# Minibinder variants against plasmid replication protein RepB

A leucine set among charged side chains, on a helix near the N-terminus, marks this site on RepB, a plasmid replication protein from Gammaproteobacteria. The binder is a 93-residue minibinder. All structures and outcomes here are computed predictions, and real binding may differ.

Target sequence: MRLDQLRLLFEAGNLMAAEIVAAPLEPGPAPRWSCQFRRRNGATVTLDLNRKRQGMEVVRIFNSLDAAFSACQAVGFKTVNVYGD

Starting binder: SVEEDDVDYNDPSVKLLKRLMKKYPRAIKKLMKKHGLSEKELKFIFYVMMNEGLELDSKEQKKAGDDLLKLIIALVRADRAGDQKKLDQLENN

The predicted pose of the binder on its target:
Amino acid sequence: MRLDQLRLLFEAGNLMAAEIVAAPLEPGPAPRWSCQFRRRNGATVTLDLNRKRQGMEVVRIFNSLDAAFSACQAVGFKTVNVYGD
Amino acid sequence: SVEEDDVDYNDPSVKLLKRLMKKYPRAIKKLMKKHGLSEKELKFIFYVMMNEGLELDSKEQKKAGDDLLKLIIALVRADRAGDQKKLDQLENN
């Protein structure tokens, strides 16, 4: 889901929590981070890129925890949970 | 499925739409006219779109919901950016 839509869901009271999750896919490089949000029914939705790739939604990956946190703040969250690998 | 009578009109999503309709009355009324929607139907569509596990019944409602979401995002983005020219274009001023 894109940032502007996530912001709208936050304003509508549908997002209960923001979570920053480590993406342990790469060997050697520093950890990369994704953002996900818990909806009112407990379902999880990810922050995606503004553009699809090959008709598919692509999860936005951040190279720093600061960037991931800034994205969660842009949605409207003041606090987030951070999960390592 | 959810019926129009099952909508929680105290839900934050319905309150949000009411605020948006007051703030951007020309743009939202134009969308309602384009899709032949009453205010009640607009609230229902928005409620379904803002809440998970709900589906719109018709292709016409789905199209109206997509157009509504795009319009609201464009309005809020223009307003936050202070882009009065874009905001006026969306409102037809």

At the start, binder helices 3 and 4 lie against that leucine, target L8, and its neighbours, while binder loops reach target N14, R39 and R40. Substitutions are always in the binder. Each variant is made from and compared with the current lead, initially the starting design.

(1) E52P removes a loop glutamate that pairs with target R39, and R77D reverses a helix 4 charge that pairs with target D4. Together they are predicted to be neutral, and neither is kept. The binder shifts, with P52 against target M1, R39 and V45 and D77 bridging to target R7. These gains may offset the broken salt bridges.

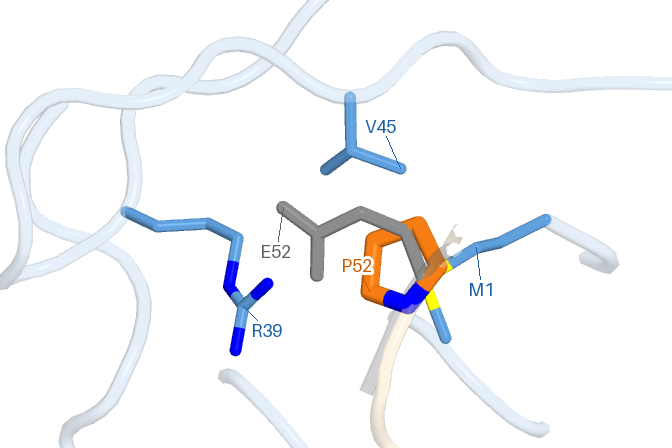
E52P near M1, R39 and V45, with the earlier binder overlaid on the new pose; the old side chain is gray, the new one orange and target residues blue. Only one of the repeated predictions is pictured each time, with dashes for its possible hydrogen bonds; some don't hold up in repeat predictions, and the text doesn't count them.

(2) L69V shortens a helix 4 residue lying against target Q5, while R77D again removes the bridge to target D4. This variant is predicted to bind more tightly and becomes the current lead. In a shifted pose, V69 meets target D4 and L8, D77 pairs with target R7, and binder S13 hydrogen-bonds to target N14. The smaller side chain may suit this seating, though its effect is not isolated.

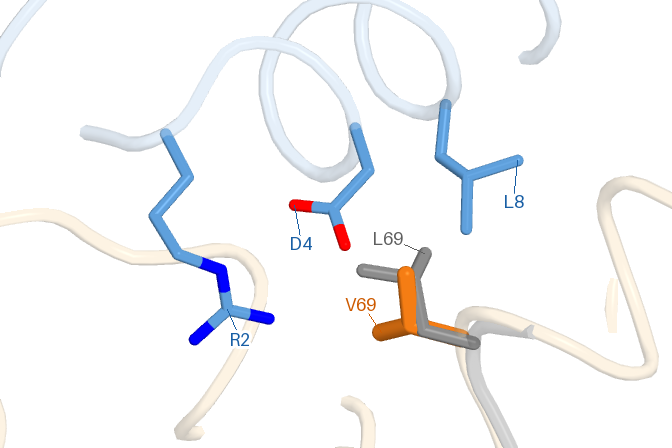
L69V near target R2, D4 and L8, with the earlier binder overlaid on the new pose.

(3) N51Q and E52P alter the loop after helix 3, where N51 grazes target M1 and R39 and E52 now rests on target M1 and V45. The pair is predicted to be tolerated, without gain, and is not carried forward. Q51 hydrogen-bonds to target R39 and P52 lies against it, perhaps just compensating for a lost backbone bond between that arginine and binder M50.

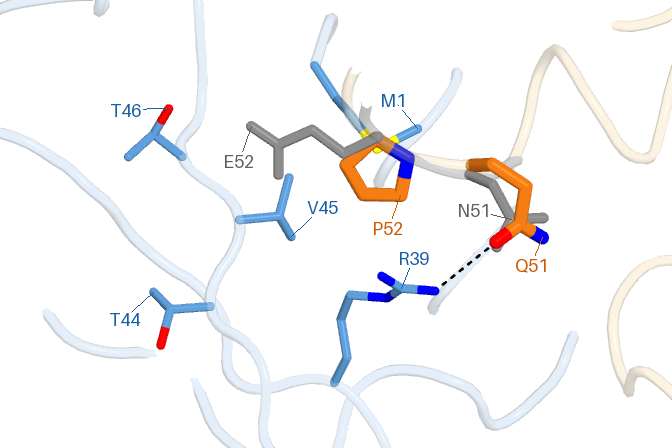
N51Q and E52P beside target M1, R39 and V45.

(4) F46Y adds a hydroxyl to a helix 3 ring touching target L8. Alongside it, E55K in the loop and D77N in helix 4 replace the acidic partners of target K52 and R7. Binding is predicted to be far weaker. Y46 scarcely reaches the leucine, K55 faces a like charge, and N77 offers only a hydrogen bond. Any of these could contribute.

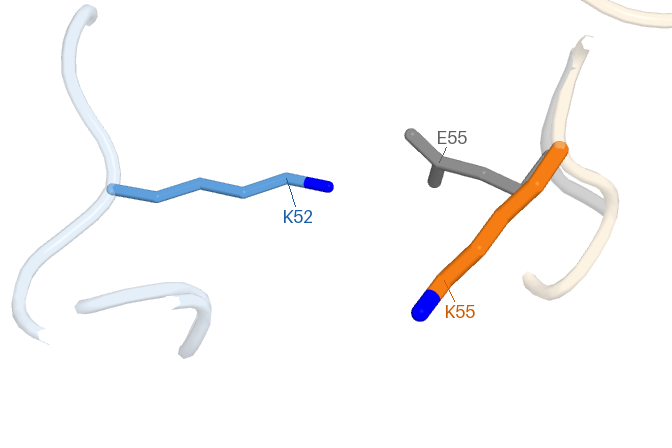
E55K beside target K52.

(5) S13M replaces the helix 1 serine bonded to target N14, and V76M lengthens a helix 4 residue touching target E11. The result is expected to be a weaker binder. Both methionines reach target L8, but the serine's hydrogen bond disappears and binder P12 leaves target A12 and N14. Extra nonpolar contact apparently fails to repay those losses.

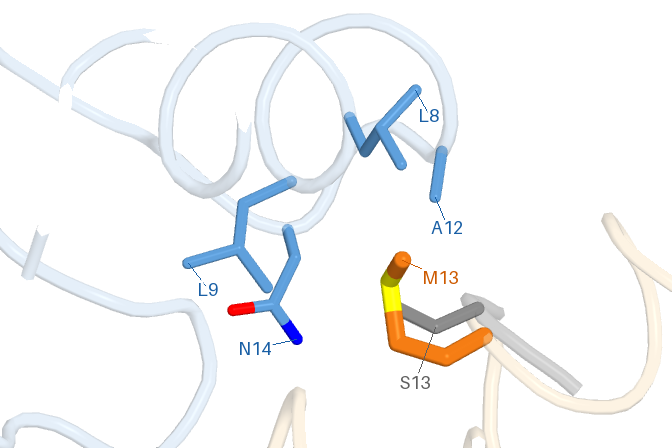
S13M among target L8, L9, A12 and N14.

(6) D11Q, N51Q and E52Y change loop residues: D11 skims target N14, N51 skims target M1 and R39, and E52 contacts target M1 and V45. The set is predicted to be severely damaging, and no reliable placement of the binder emerges. Since Q51 is tolerated in variant 3, the bulky tyrosine or the loss of D11 is more suspect.

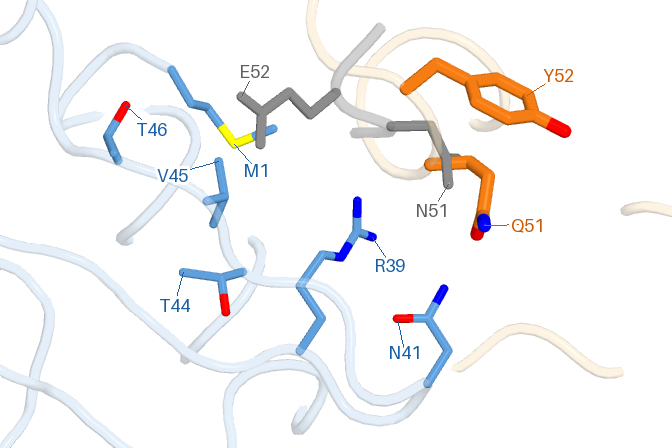
N51Q and E52Y near target M1, R39, N41 and V45.

(7) V2S changes a loop residue with no lasting target contact. M49E changes a helix 3 residue joined to target Q5 by a backbone hydrogen bond, and R80F removes helix 4's salt bridge to target E11. This variant is predicted to bind worse. The binder moves, E49 only brushes target L9 and R39, and F80 finds no partner. Losing the bridge and binder S13's bond to target N14 may explain the decline.

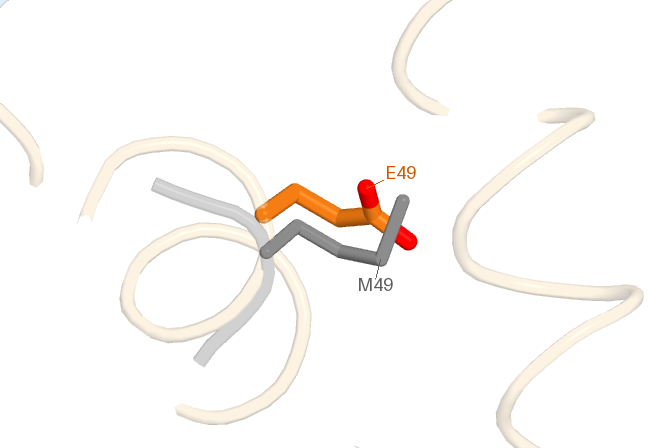
M49E, with the earlier binder overlaid on the new pose and no target residue near enough to draw.

(8) M49L and M50F alter helix 3, where M49 has its backbone bond with target Q5 and M50 covers target Q5, L8 and L9. The pair is predicted to be strongly deleterious. The bound arrangement becomes uncertain, possibly because branched and aromatic side chains cannot fit where flexible methionines do.

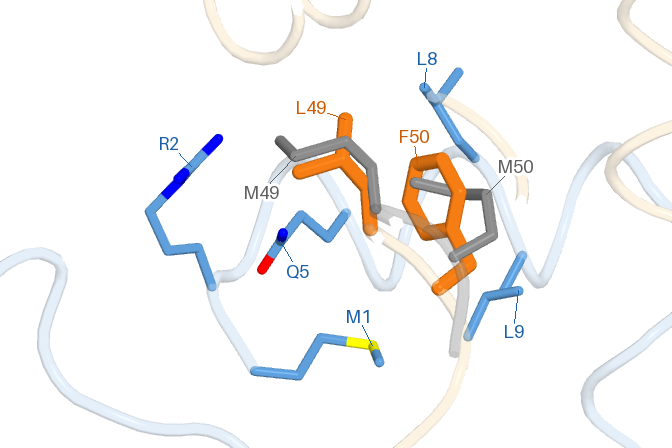
M49L and M50F near target Q5, L8 and L9.

(9) F46K replaces the ring against target L8, and V69L restores leucine where valine touches target D4 and L8. The variant is predicted to bind far more weakly, with no well-defined complex. Charge beside a nonpolar patch is a plausible cause, although reverting position 69 may also cost something.

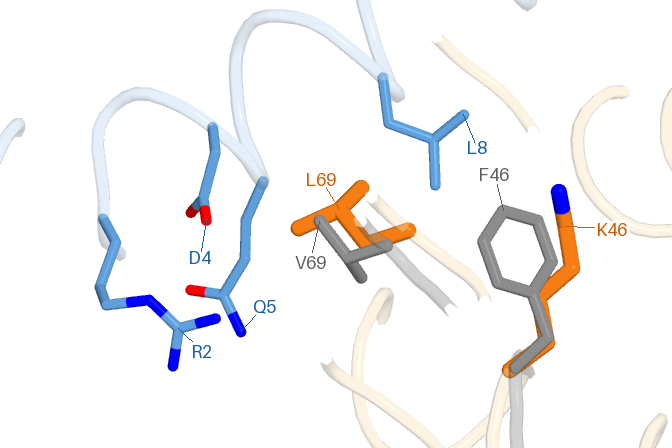
F46K and V69L around target D4, Q5 and L8.

(10) E52L replaces the loop glutamate on target M1 and V45, while R80K changes the partner of target E11. A much weaker binder is expected. K80 keeps the salt bridge, but L52 makes no persistent contact and binder P12 leaves target N14. These modest changes do not readily explain so large a drop.

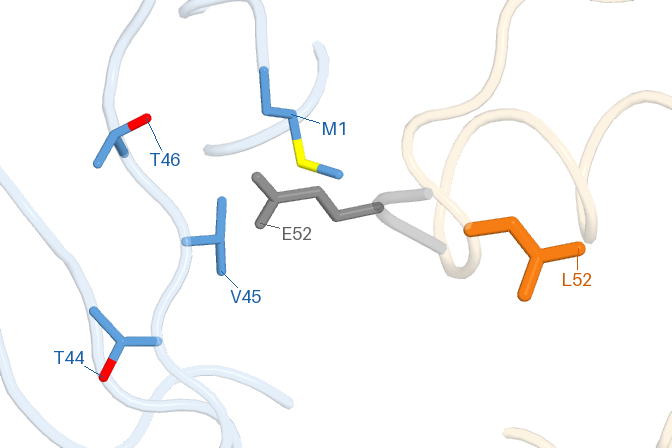
E52L near target M1, T44, V45 and T46.

(11) On helix 4, I72Y enlarges a residue against target L8, and R80D reverses the charge paired with target E11. The combination is predicted to bind far worse, and its position on the target is unresolved. Crowding at the leucine and repulsion from the glutamate are both plausible.

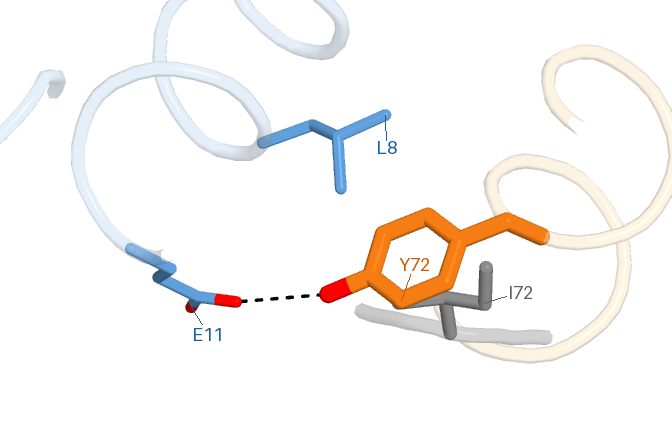
I72Y beside target L8 and E11.

(12) N51Q and E52M revisit the loop, where N51 lightly touches target M1 and R39 and E52 lies on target M1 and V45. They are predicted to be deleterious. M52 contacts only target V45, and binder M50 loses target L8. Variant 3 differs only in having P52, so proline is favored over methionine here, perhaps because it stiffens the loop.

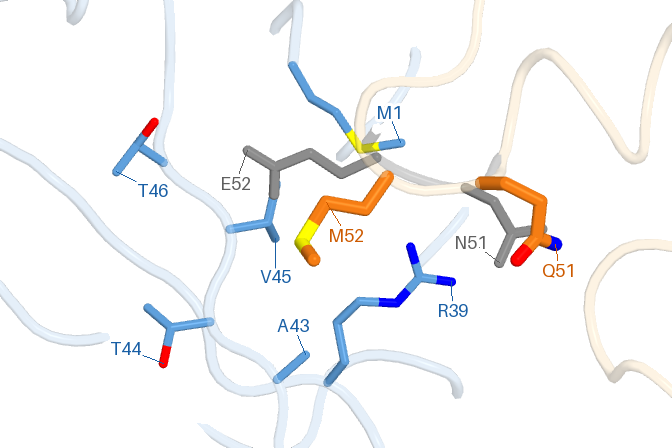
N51Q and E52M near target M1, R39 and V45.

(13) L16F enlarges a helix 1 residue against target A12, and I72M removes the branching from a side chain on target L8. This variant is expected to be a stronger binder and becomes the current lead. F16 spans target E11 and A12, while M72 keeps the leucine contact. The ring's broader surface, the methionine's flexibility or both may help.

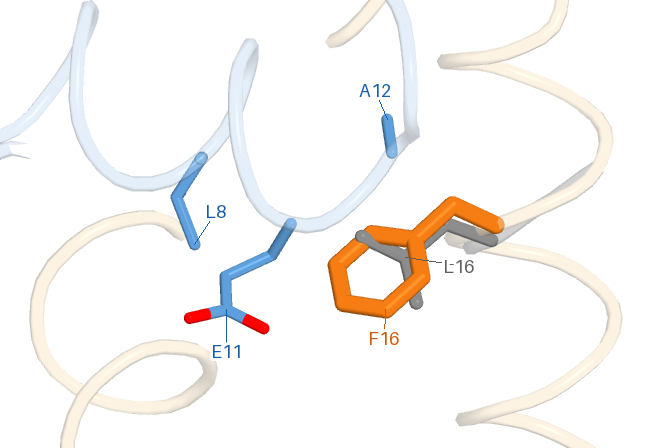
L16F beside target L8, E11 and A12.

(14) S13V removes the hydroxyl bonded to target N14, and M49W enlarges the residue with a backbone bond to target Q5. Predicted binding is much worse. W49 spreads over target R2, D4 and Q5, but V13 only grazes target L9 and A12, and binder P12 leaves target N14. As in variant 5, added bulk seems a poor trade for contact with that asparagine.

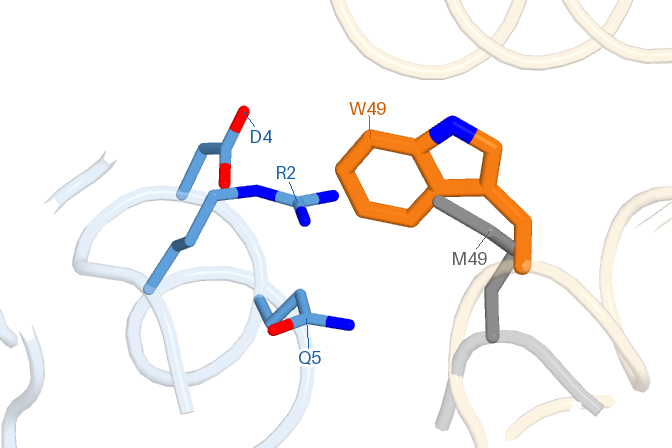
M49W beside target R2, D4 and Q5.

(15) D11Y replaces the loop aspartate skimming target N14, and I73Q changes a helix 4 isoleucine lying on target D4 and L8. The substitutions are predicted to be highly damaging, leaving no dependable model of the complex. A polar amide may suit the leucine poorly, though the tyrosine could also be responsible.

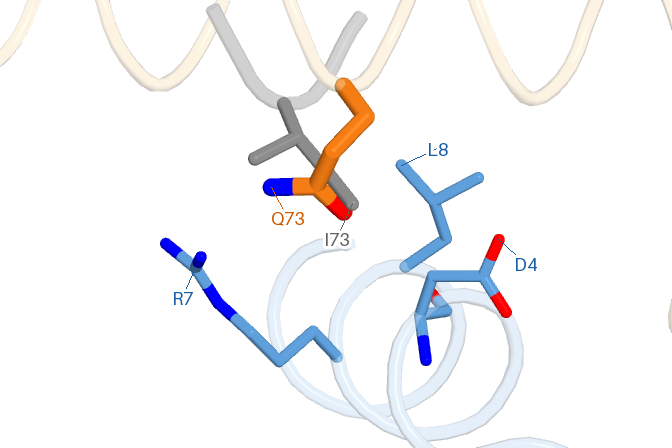
I73Q near target D4, R7 and L8.

(16) N51I changes the loop asparagine grazing target M1 and R39, while D66L removes helix 4's salt bridge to target R2. The variant is predicted to bind much more weakly. I51 gains a backbone hydrogen bond with target R39, but L66 hardly reaches target R2, and binder F46 and M49 lose target L8 and Q5, respectively. The disturbance seems to spread into the central packing.

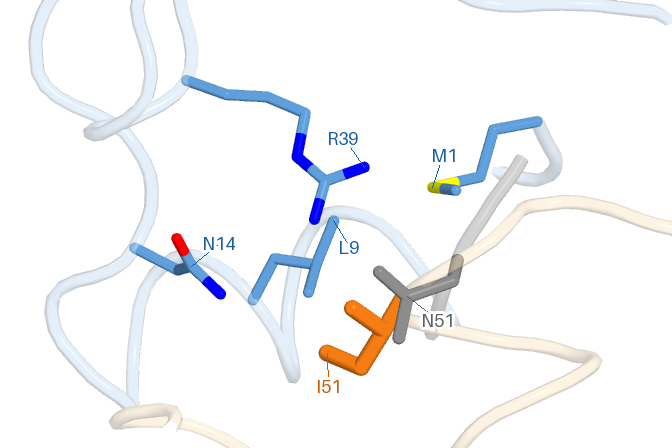
N51I among target M1, L9, N14 and R39.

(17) F16R replaces the ring across target E11 and A12, and E52Y replaces the glutamate touching target V45 near target D48. A far weaker binder is expected, and it cannot be placed with certainty. Both variants containing Y52 fare badly, but the loss of F16's packing could matter as much.

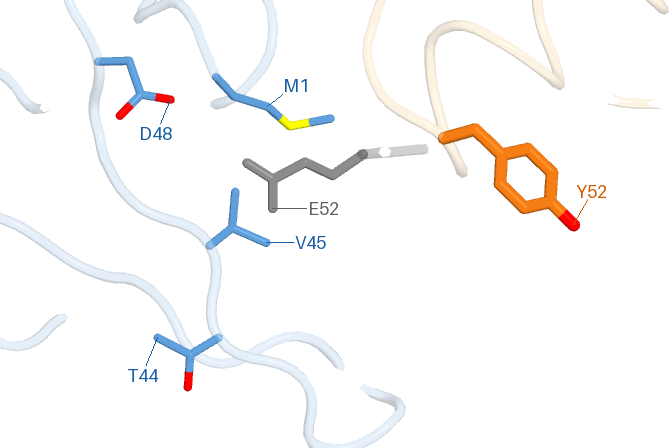
E52Y near target M1, V45 and D48, with the variant overlaid on the earlier pose.

(18) E3G and G53D change loop residues without stable target contacts, while E52P replaces the glutamate on target V45, close to the like-charged target D48. The set is predicted to be advantageous and is kept. P52 lies against target M1, R39 and V45, and binder D11 and N51 gain hydrogen bonds to target N14 and R39, respectively. A better-seated loop and less repulsion may help, but variants 1 and 3 contain P52 without gain, so proline cannot take sole credit.

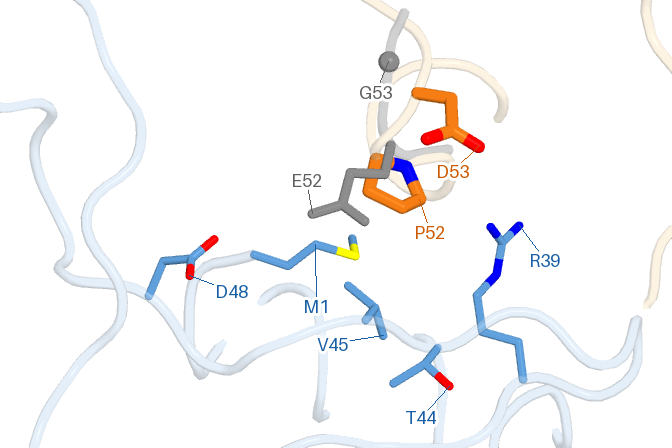
E52P and G53D near target M1, R39, V45 and D48.

Variant 18 is the best design overall, carrying E3G, L16F, E52P, G53D, L69V, I72M and R77D. It is predicted to bind far better than the start, with a confidently modelled interface.

Final binder: SVGEDDVDYNDPSVKFLKRLMKKYPRAIKKLMKKHGLSEKELKFIFYVMMNPDLELDSKEQKKAGDDLVKLMIALVDADRAGDQKKLDQLENN

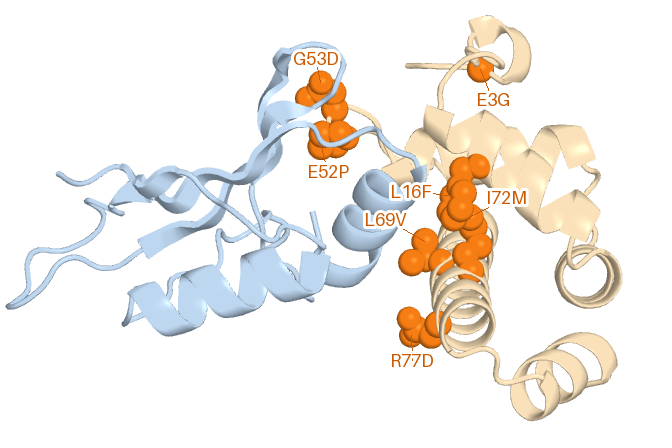
The final complex, with the target pale blue, the binder pale orange and side chains that differ from the start as orange spheres.

## What the predictions favor

The predictions favor a nonpolar cluster around target L8, formed by binder F46, M50, V69, M72 and I73, with F16 covering target E11 and A12. Complementary charges surround it: binder E55, D66 and D77 pair with target K52, R2 and R7, and binder R80 with target E11. At the edges, the small polar binder residues D11 and S13 hydrogen-bond to target N14, binder N51 does so to target R39, and a compact proline at binder position 52 fits against target M1, R39 and V45.

Because the substitutions come in groups, what to avoid is inferred. The predictions disfavor charge, polar groups or new aromatic rings in the central cluster, loss of the surrounding salt bridges, nonpolar replacements for binder S13, and large hydrophobic side chains at binder position 52.